A nanobody against a bacterial DUF1285 protein

The starting design is a 123-residue nanobody with no reliably predicted position on its target, a bacterial DUF1285 domain-containing protein. Structures here are computed rather than measured, and every effect reflects how a predicted interface is rated.

Target: MESELKEMIIPKEDALFWLDKNGVWHGENGKFEHPKIIRHFNASIKKDDMGYHLCQPREGFLEKVYFTYEDTALFVIDIIEEKDAQLTLLLSTREPLILEPGQLYTCNDNLYVQTPEHCIKFSQRALVKISAFLEDDGENLCLDLGGVLHEIPEKDVCNSGQ

Starting nanobody: QVQLVETGGGLVQAGGSLRLSCVASGGTSRIYAMGWFRQAPGKERDFVAGILTINDDTYYQDSVKGRFTISRDNAKNTVYLQMNSLKPEDTAVYYCKADLRTEFSGYEPVEVWGRGTLVTVSS

Predicted complex (target, then binder):
Amino acid sequence: MESELKEMIIPKEDALFWLDKNGVWHGENGKFEHPKIIRHFNASIKKDDMGYHLCQPREGFLEKVYFTYEDTALFVIDIIEEKDAQLTLLLSTREPLILEPGQLYTCNDNLYVQTPEHCIKFSQRALVKISAFLEDDGENLCLDLGGVLHEIPEKDVCNSGQ
Amino acid sequence: QVQLVETGGGLVQAGGSLRLSCVASGGTSRIYAMGWFRQAPGKERDFVAGILTINDDTYYQDSVKGRFTISRDNAKNTVYLQMNSLKPEDTAVYYCKADLRTEFSGYEPVEVWGRGTLVTVSS
Repeated sequence: MESELKEMIIPKEDALFWLDKNGVWHGENGKFEHPKIIRHFNASIKKDDMGYHLCQPREGFLEKVYFTYEDTALFVIDIIEEKDAQLTLLLSTREPLILEPGQLYTCNDNLYVQTPEHCIKFSQRALVKISAFLEDDGENLCLDLGGVLHEIPEKDVCNSGQ
Repeated sequence: QVQLVETGGGLVQAGGSLRLSCVASGGTSRIYAMGWFRQAPGKERDFVAGILTINDDTYYQDSVKGRFTISRDNAKNTVYLQMNSLKPEDTAVYYCKADLRTEFSGYEPVEVWGRGTLVTVSS
């Protein structure tokens, strides 16, 4: 990776696209529908001290477009059950994340993973898939991994990535 | 829609100078680079000079280095090409180009061209 490319910074108020609460990209002409463009955008999401942006090389410079997002910039899109009672989450960037149960919480009927760097929202499809591992122990929602219950706290305020 | 209008072309003697202007209008906040190209009769269009909007970095074809200078107005909607020490081989139609970002950014870049301005250098 080049380390000295000049950066073109486009602040979020000047971005031509934004990400809604369901992980759908929107532009000037409505919602994005072409799978290759959507995959490219999702794969280009990065974060730095100024926030989430699309980071793309261009001829002679690195374009960073900061964008508005309604809830989170990253989503869990799929769940992979591993042999050792672990779950691997597939992110909207297509990168895997090993689930640490203590990172889960619910807020406003949505499920989130809070890592040190990111707040990641489960898509509706991923929520349906993980529901096979969810149990109510009479007081709290829990994740059942291999017979071990992990409490999932409910939060009143969703700190989802602003 | 971004539109580009070039001015400043004309007839000049070898060794003389001209200053070309390119005024951009329309969605100009989308412009990330502007530049000049030229096309002599019977030849392909060639790069002359370019400037980036982020930091005003400039680039030149080797044959014009030291003779031509590209610059931008502080208002950021006008680009100039100062052409000094002109030679007959500089005779061409000079075109302004702008490179635009779109909602699909690096997936689908867009360029816009002006109509051109004729520069004739006589001996």

Numbering runs sequentially along each chain, without an antibody scheme. Each candidate is built from and compared with the parent, the best design so far.

The first substitution is Y32S in CDR1, where the tyrosine has no dependable contacts to describe. The modelled interface improves greatly, and this candidate becomes the parent. S32 rests against target M8 and hydrogen-bonds to target E63. A small side chain probably lets the loop approach a surface that the ring obstructs.

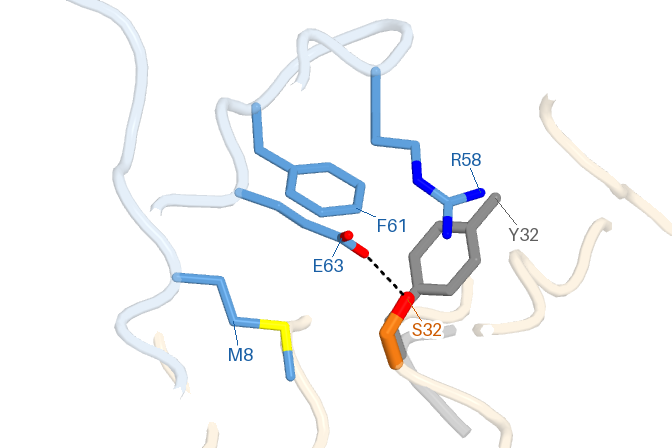
Y32S near target M8, R58, F61 and E63, with the old side chain gray, the new one orange and target residues blue. In every panel, a dashed line is a polar contact in that particular model; the text counts only contacts that most of the models share.

R101L changes a CDR3 arginine that lies against target I10 and L16 and hydrogen-bonds to the backbone of target D14. The candidate ranks far lower and is dropped. It has no reliable pose, suggesting that this parent depends on the arginine's reach or hydrogen bond.

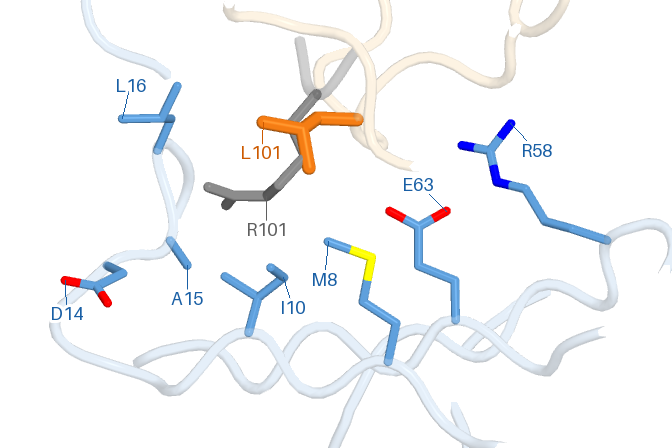
R101L with target I10, D14 and L16.

In CDR2, L52F replaces a leucine touching target M8 and F61. It outperforms the parent in silico and is carried forward. F52 keeps both contacts and adds target K6 and E7, while binder D57 gains a salt bridge to K6. Although S32 loses its hydrogen bond, the broader ring seems to cover this edge of the target better.

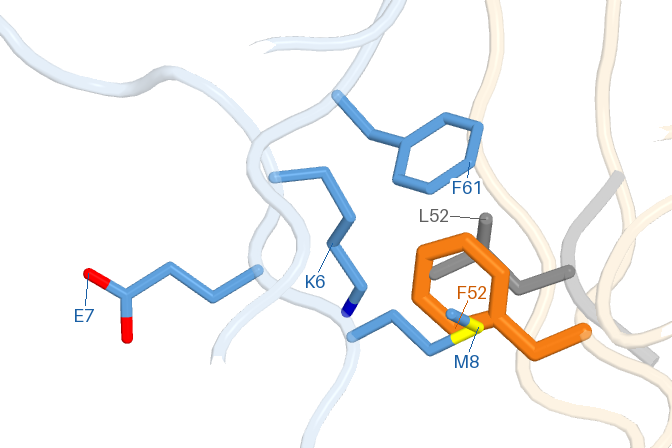
L52F beside target K6, E7, M8 and F61.

Y107F removes the hydroxyl from a CDR3 tyrosine lying on target helix residues K36, I37, H40 and F41. The ranking is essentially unchanged, so the parent stays. Phenylalanine keeps all but the F41 contact, which suggests that the ring does most of the work.

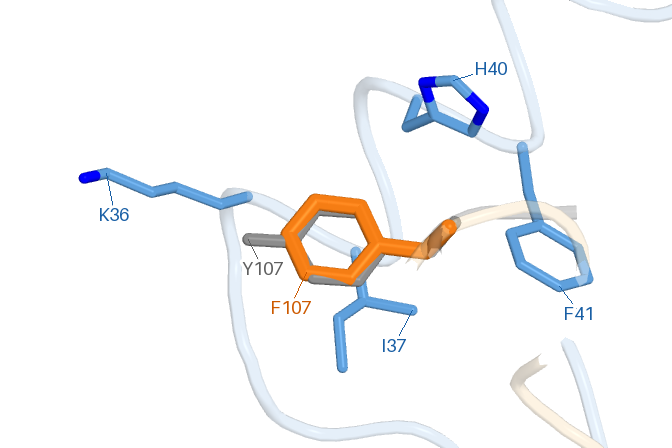
Y107F against target K36, I37, H40 and F41.

Next door, G106P replaces a glycine whose backbone hydrogen-bonds to target H40. The candidate ranks higher and becomes the parent. Proline preserves that bond and nestles against target F17, F41, L54 and Q56. Target R58 trades its bonds with binder D99 and L100 for one with the backbone of binder S105. Proline probably fills a largely hydrophobic space, and may also stiffen the loop.

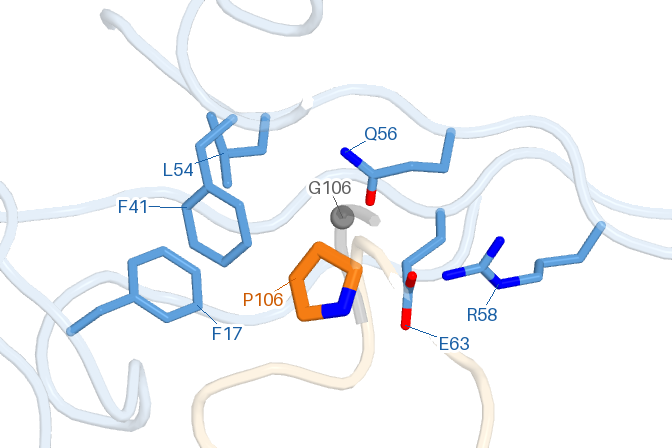
G106P among target F17, F41, L54 and Q56.

F52R puts a charge in place of the ring covering target K6, E7, M8 and F61. The modelled interface deteriorates sharply, and F52 stays. Arginine touches only F61, and binder Y59 loses target G60 and F61. A flexible, charged chain appears to be a poor replacement for a flat nonpolar face here.

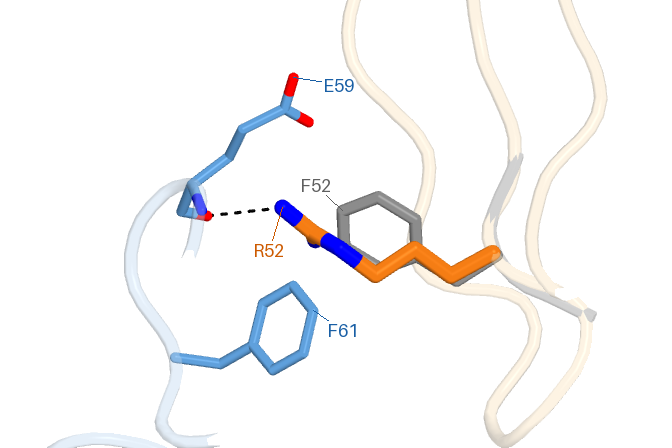
F52R near target E59 and F61, with the old binder laid onto the new pose.

E103R reverses a charge in CDR3. The glutamate sits against target G27 and E28, hydrogen-bonding to N29 and to the backbone of E28 and N29. This candidate underperforms badly in silico and is set aside. Arginine forms a salt bridge with target E28, but the hydrogen bonds disappear and the pose shifts. Backbone NH groups need acceptors, a role glutamate can fill and the arginine side chain cannot, which may outweigh charge pairing.

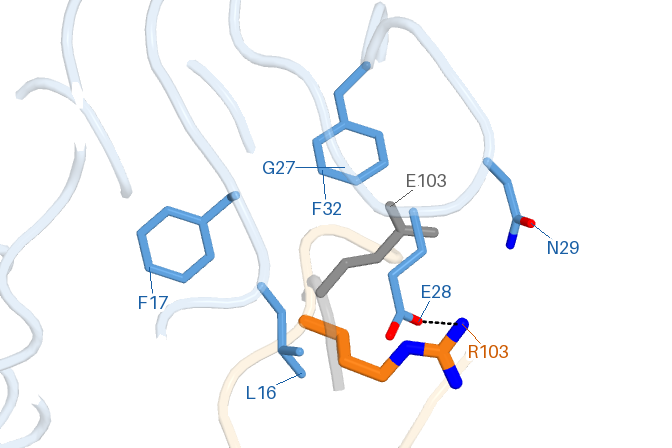
E103R at target G27, E28 and N29.

E103P replaces the same glutamate, bonded to the target's E28 and N29, with proline. It ranks far below the parent, which is retained. No dependable pose emerges. Proline also lacks a side-chain acceptor, and it may distort CDR3 as well.

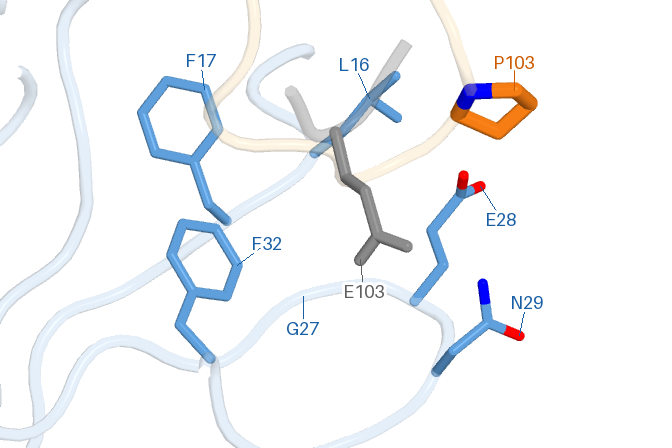
E103P near target G27, E28 and N29, with the variant laid onto the earlier design's pose.

In CDR1, R30Y replaces an arginine that touches target L16 and forms a salt bridge with target E28. The modelled interface deteriorates greatly, so arginine remains. The candidate has no settled pose, leaving it unclear whether the lost charge or the added ring is responsible.

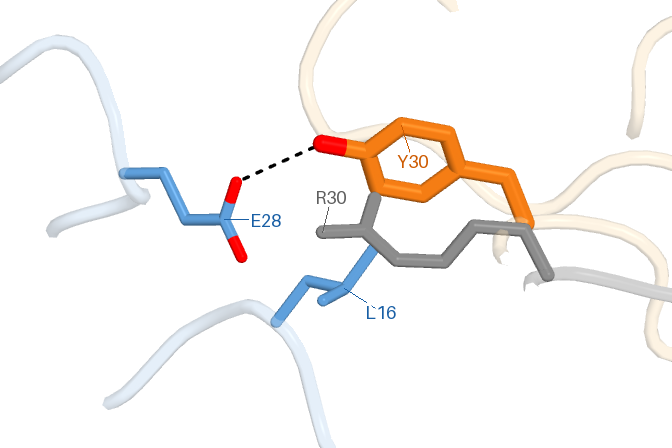
R30Y with target L16 and E28.

R101L now returns on the current parent, where the arginine touches target I10 and bonds to the backbone of target D14. This time the ranking holds about level, and the parent stays. Leucine contacts target I10 and L16, while binder D99 regains its salt bridge to target R58. The intervening L52F and G106P may anchor the nanobody well enough to make the arginine dispensable. A substitution's effect depends on its background.

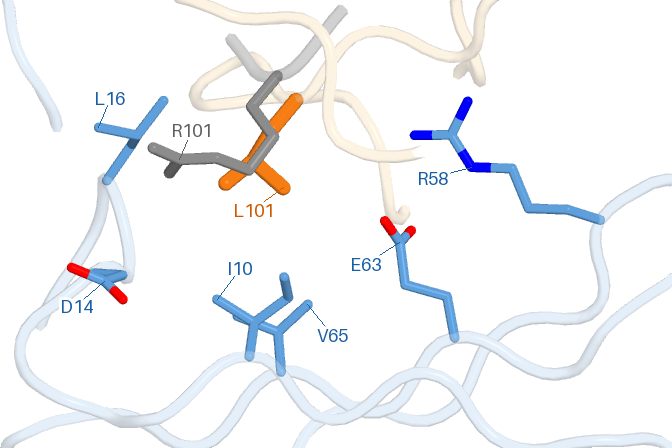
R101L among target I10, D14, L16 and R58.

R30L exchanges the arginine on target L16 and E28 for leucine. The candidate performs much like the parent in silico and is not adopted. Leucine makes no lasting target contact, so the salt bridge seems optional. The result with tyrosine therefore more likely reflects its bulk or shape.

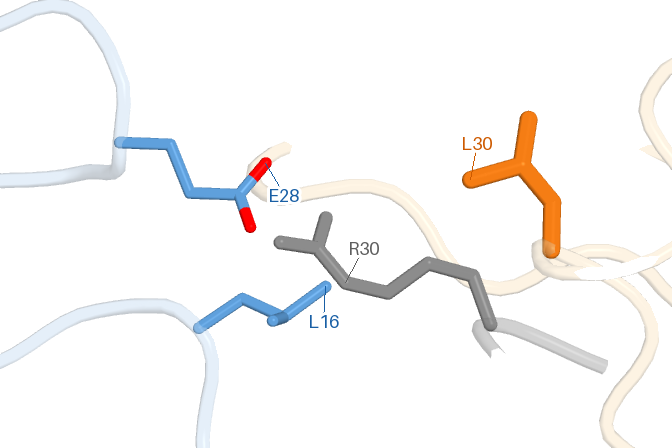
R30L with target L16 and E28.

Y59T/R101L changes a CDR2 tyrosine lying on target K6, G60 and F61, together with the arginine at target I10 and D14. The pair ranks lower and is discarded. Threonine retains only K6, and leucine merely grazes its surroundings. Since R101L alone is neutral on this parent, losing the ring over G60 and F61 is the likelier cause.

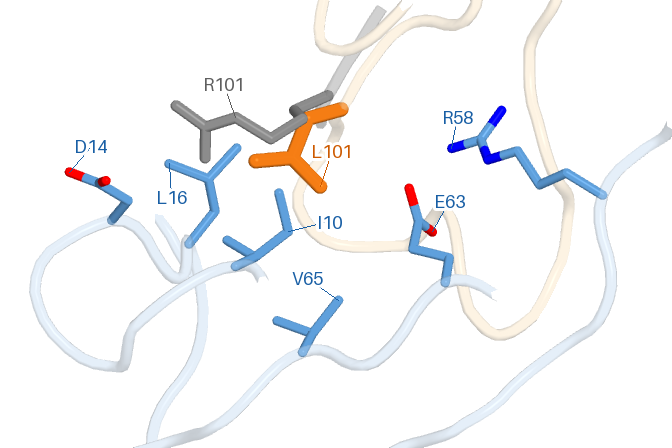
R101L, from Y59T/R101L, near target I10, D14 and L16.

A33V/I54Y enlarges two residues: a CDR1 alanine that just brushes target M8, and a CDR2 isoleucine in faint contact with target I9. The modelled interface improves, and both are carried forward. Binder V33 meets target M8 and F61, and binder Y54 lies along target M8 and I9. Fuller hydrophobic coverage is a plausible reason, though neither substitution can be credited alone.

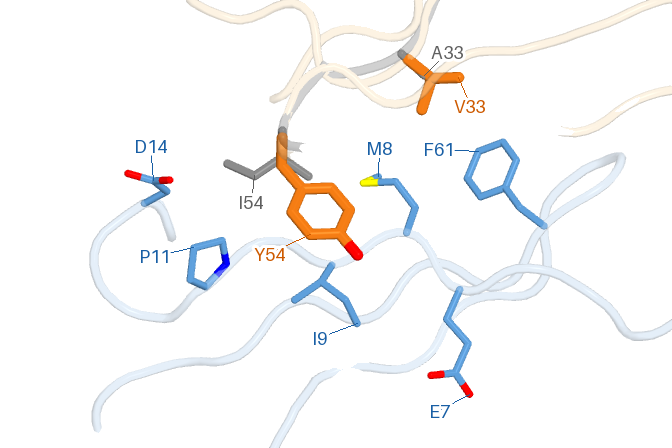
I54Y and A33V around target M8, I9 and F61.

F52V/P109V replaces the ring on target K6, E7, M8 and F61 and a CDR3 proline resting on target R58. It underperforms by a wide margin in silico, and the parent stands. V52 reaches only M8 and F61, V109 hardly meets R58, and binder D57 loses its salt bridge to K6. The result fits a preference for a large ring at position 52, but the proline's loss may contribute.

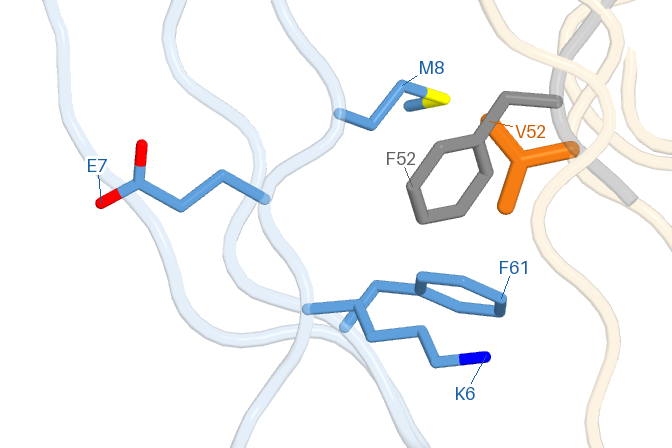
F52V, from F52V/P109V, beside target K6, E7, M8 and F61.

P106F/Y107F changes the proline that touches target F17, F41, L54 and Q56 and bonds to H40, along with the tyrosine on target K36, I37 and H40. The ranking scarcely moves, and the parent is kept. F107 retains the tyrosine's contacts. F106 gives up target F17 and the H40 bond, but reaches target S44, C55 and E63 and makes backbone hydrogen bonds to Q56 and R58. These gains and losses may roughly cancel.

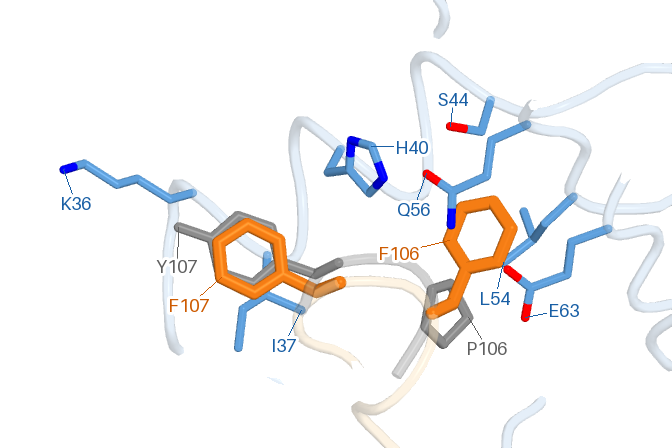
P106F and Y107F among target K36, I37, H40, S44, L54, Q56 and E63.

The best design overall is Y32S/A33V/L52F/I54Y/G106P, which ranks far above the start and has a confidently predicted interface.

Final nanobody: QVQLVETGGGLVQAGGSLRLSCVASGGTSRISVMGWFRQAPGKERDFVAGIFTYNDDTYYQDSVKGRFTISRDNAKNTVYLQMNSLKPEDTAVYYCKADLRTEFSPYEPVEVWGRGTLVTVSS

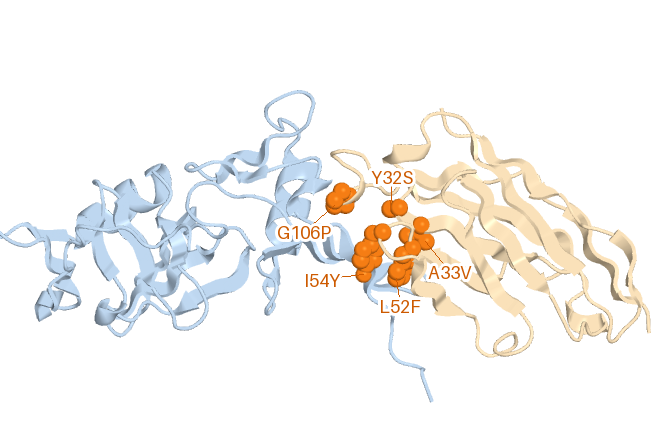
The final complex, with the target pale blue, the binder pale orange and side chains that differ from the start as orange spheres.

The predictions favor close, mostly nonpolar coverage of two target regions. Around target M8, I9 and F61, they prefer a small residue at binder position 32, aromatic rings at 52 and probably 59, and valine at 33 paired with tyrosine at 54. Around the target helix bearing I37, H40 and F41, they favor proline over glycine at binder 106 and accept either tyrosine or phenylalanine at 107. With F107, phenylalanine also fits at 106.

Among the polar contacts, the predictions favor keeping binder E103 as a hydrogen-bond acceptor for the loop at target E28 and N29, despite the nearby negative charge. Binder R30 and R101 each tolerate leucine once the interface is well developed. They disfavor tyrosine at binder 30, arginine at 52, arginine or proline at 103, and the combinations that shrink the rings at 52 or 59.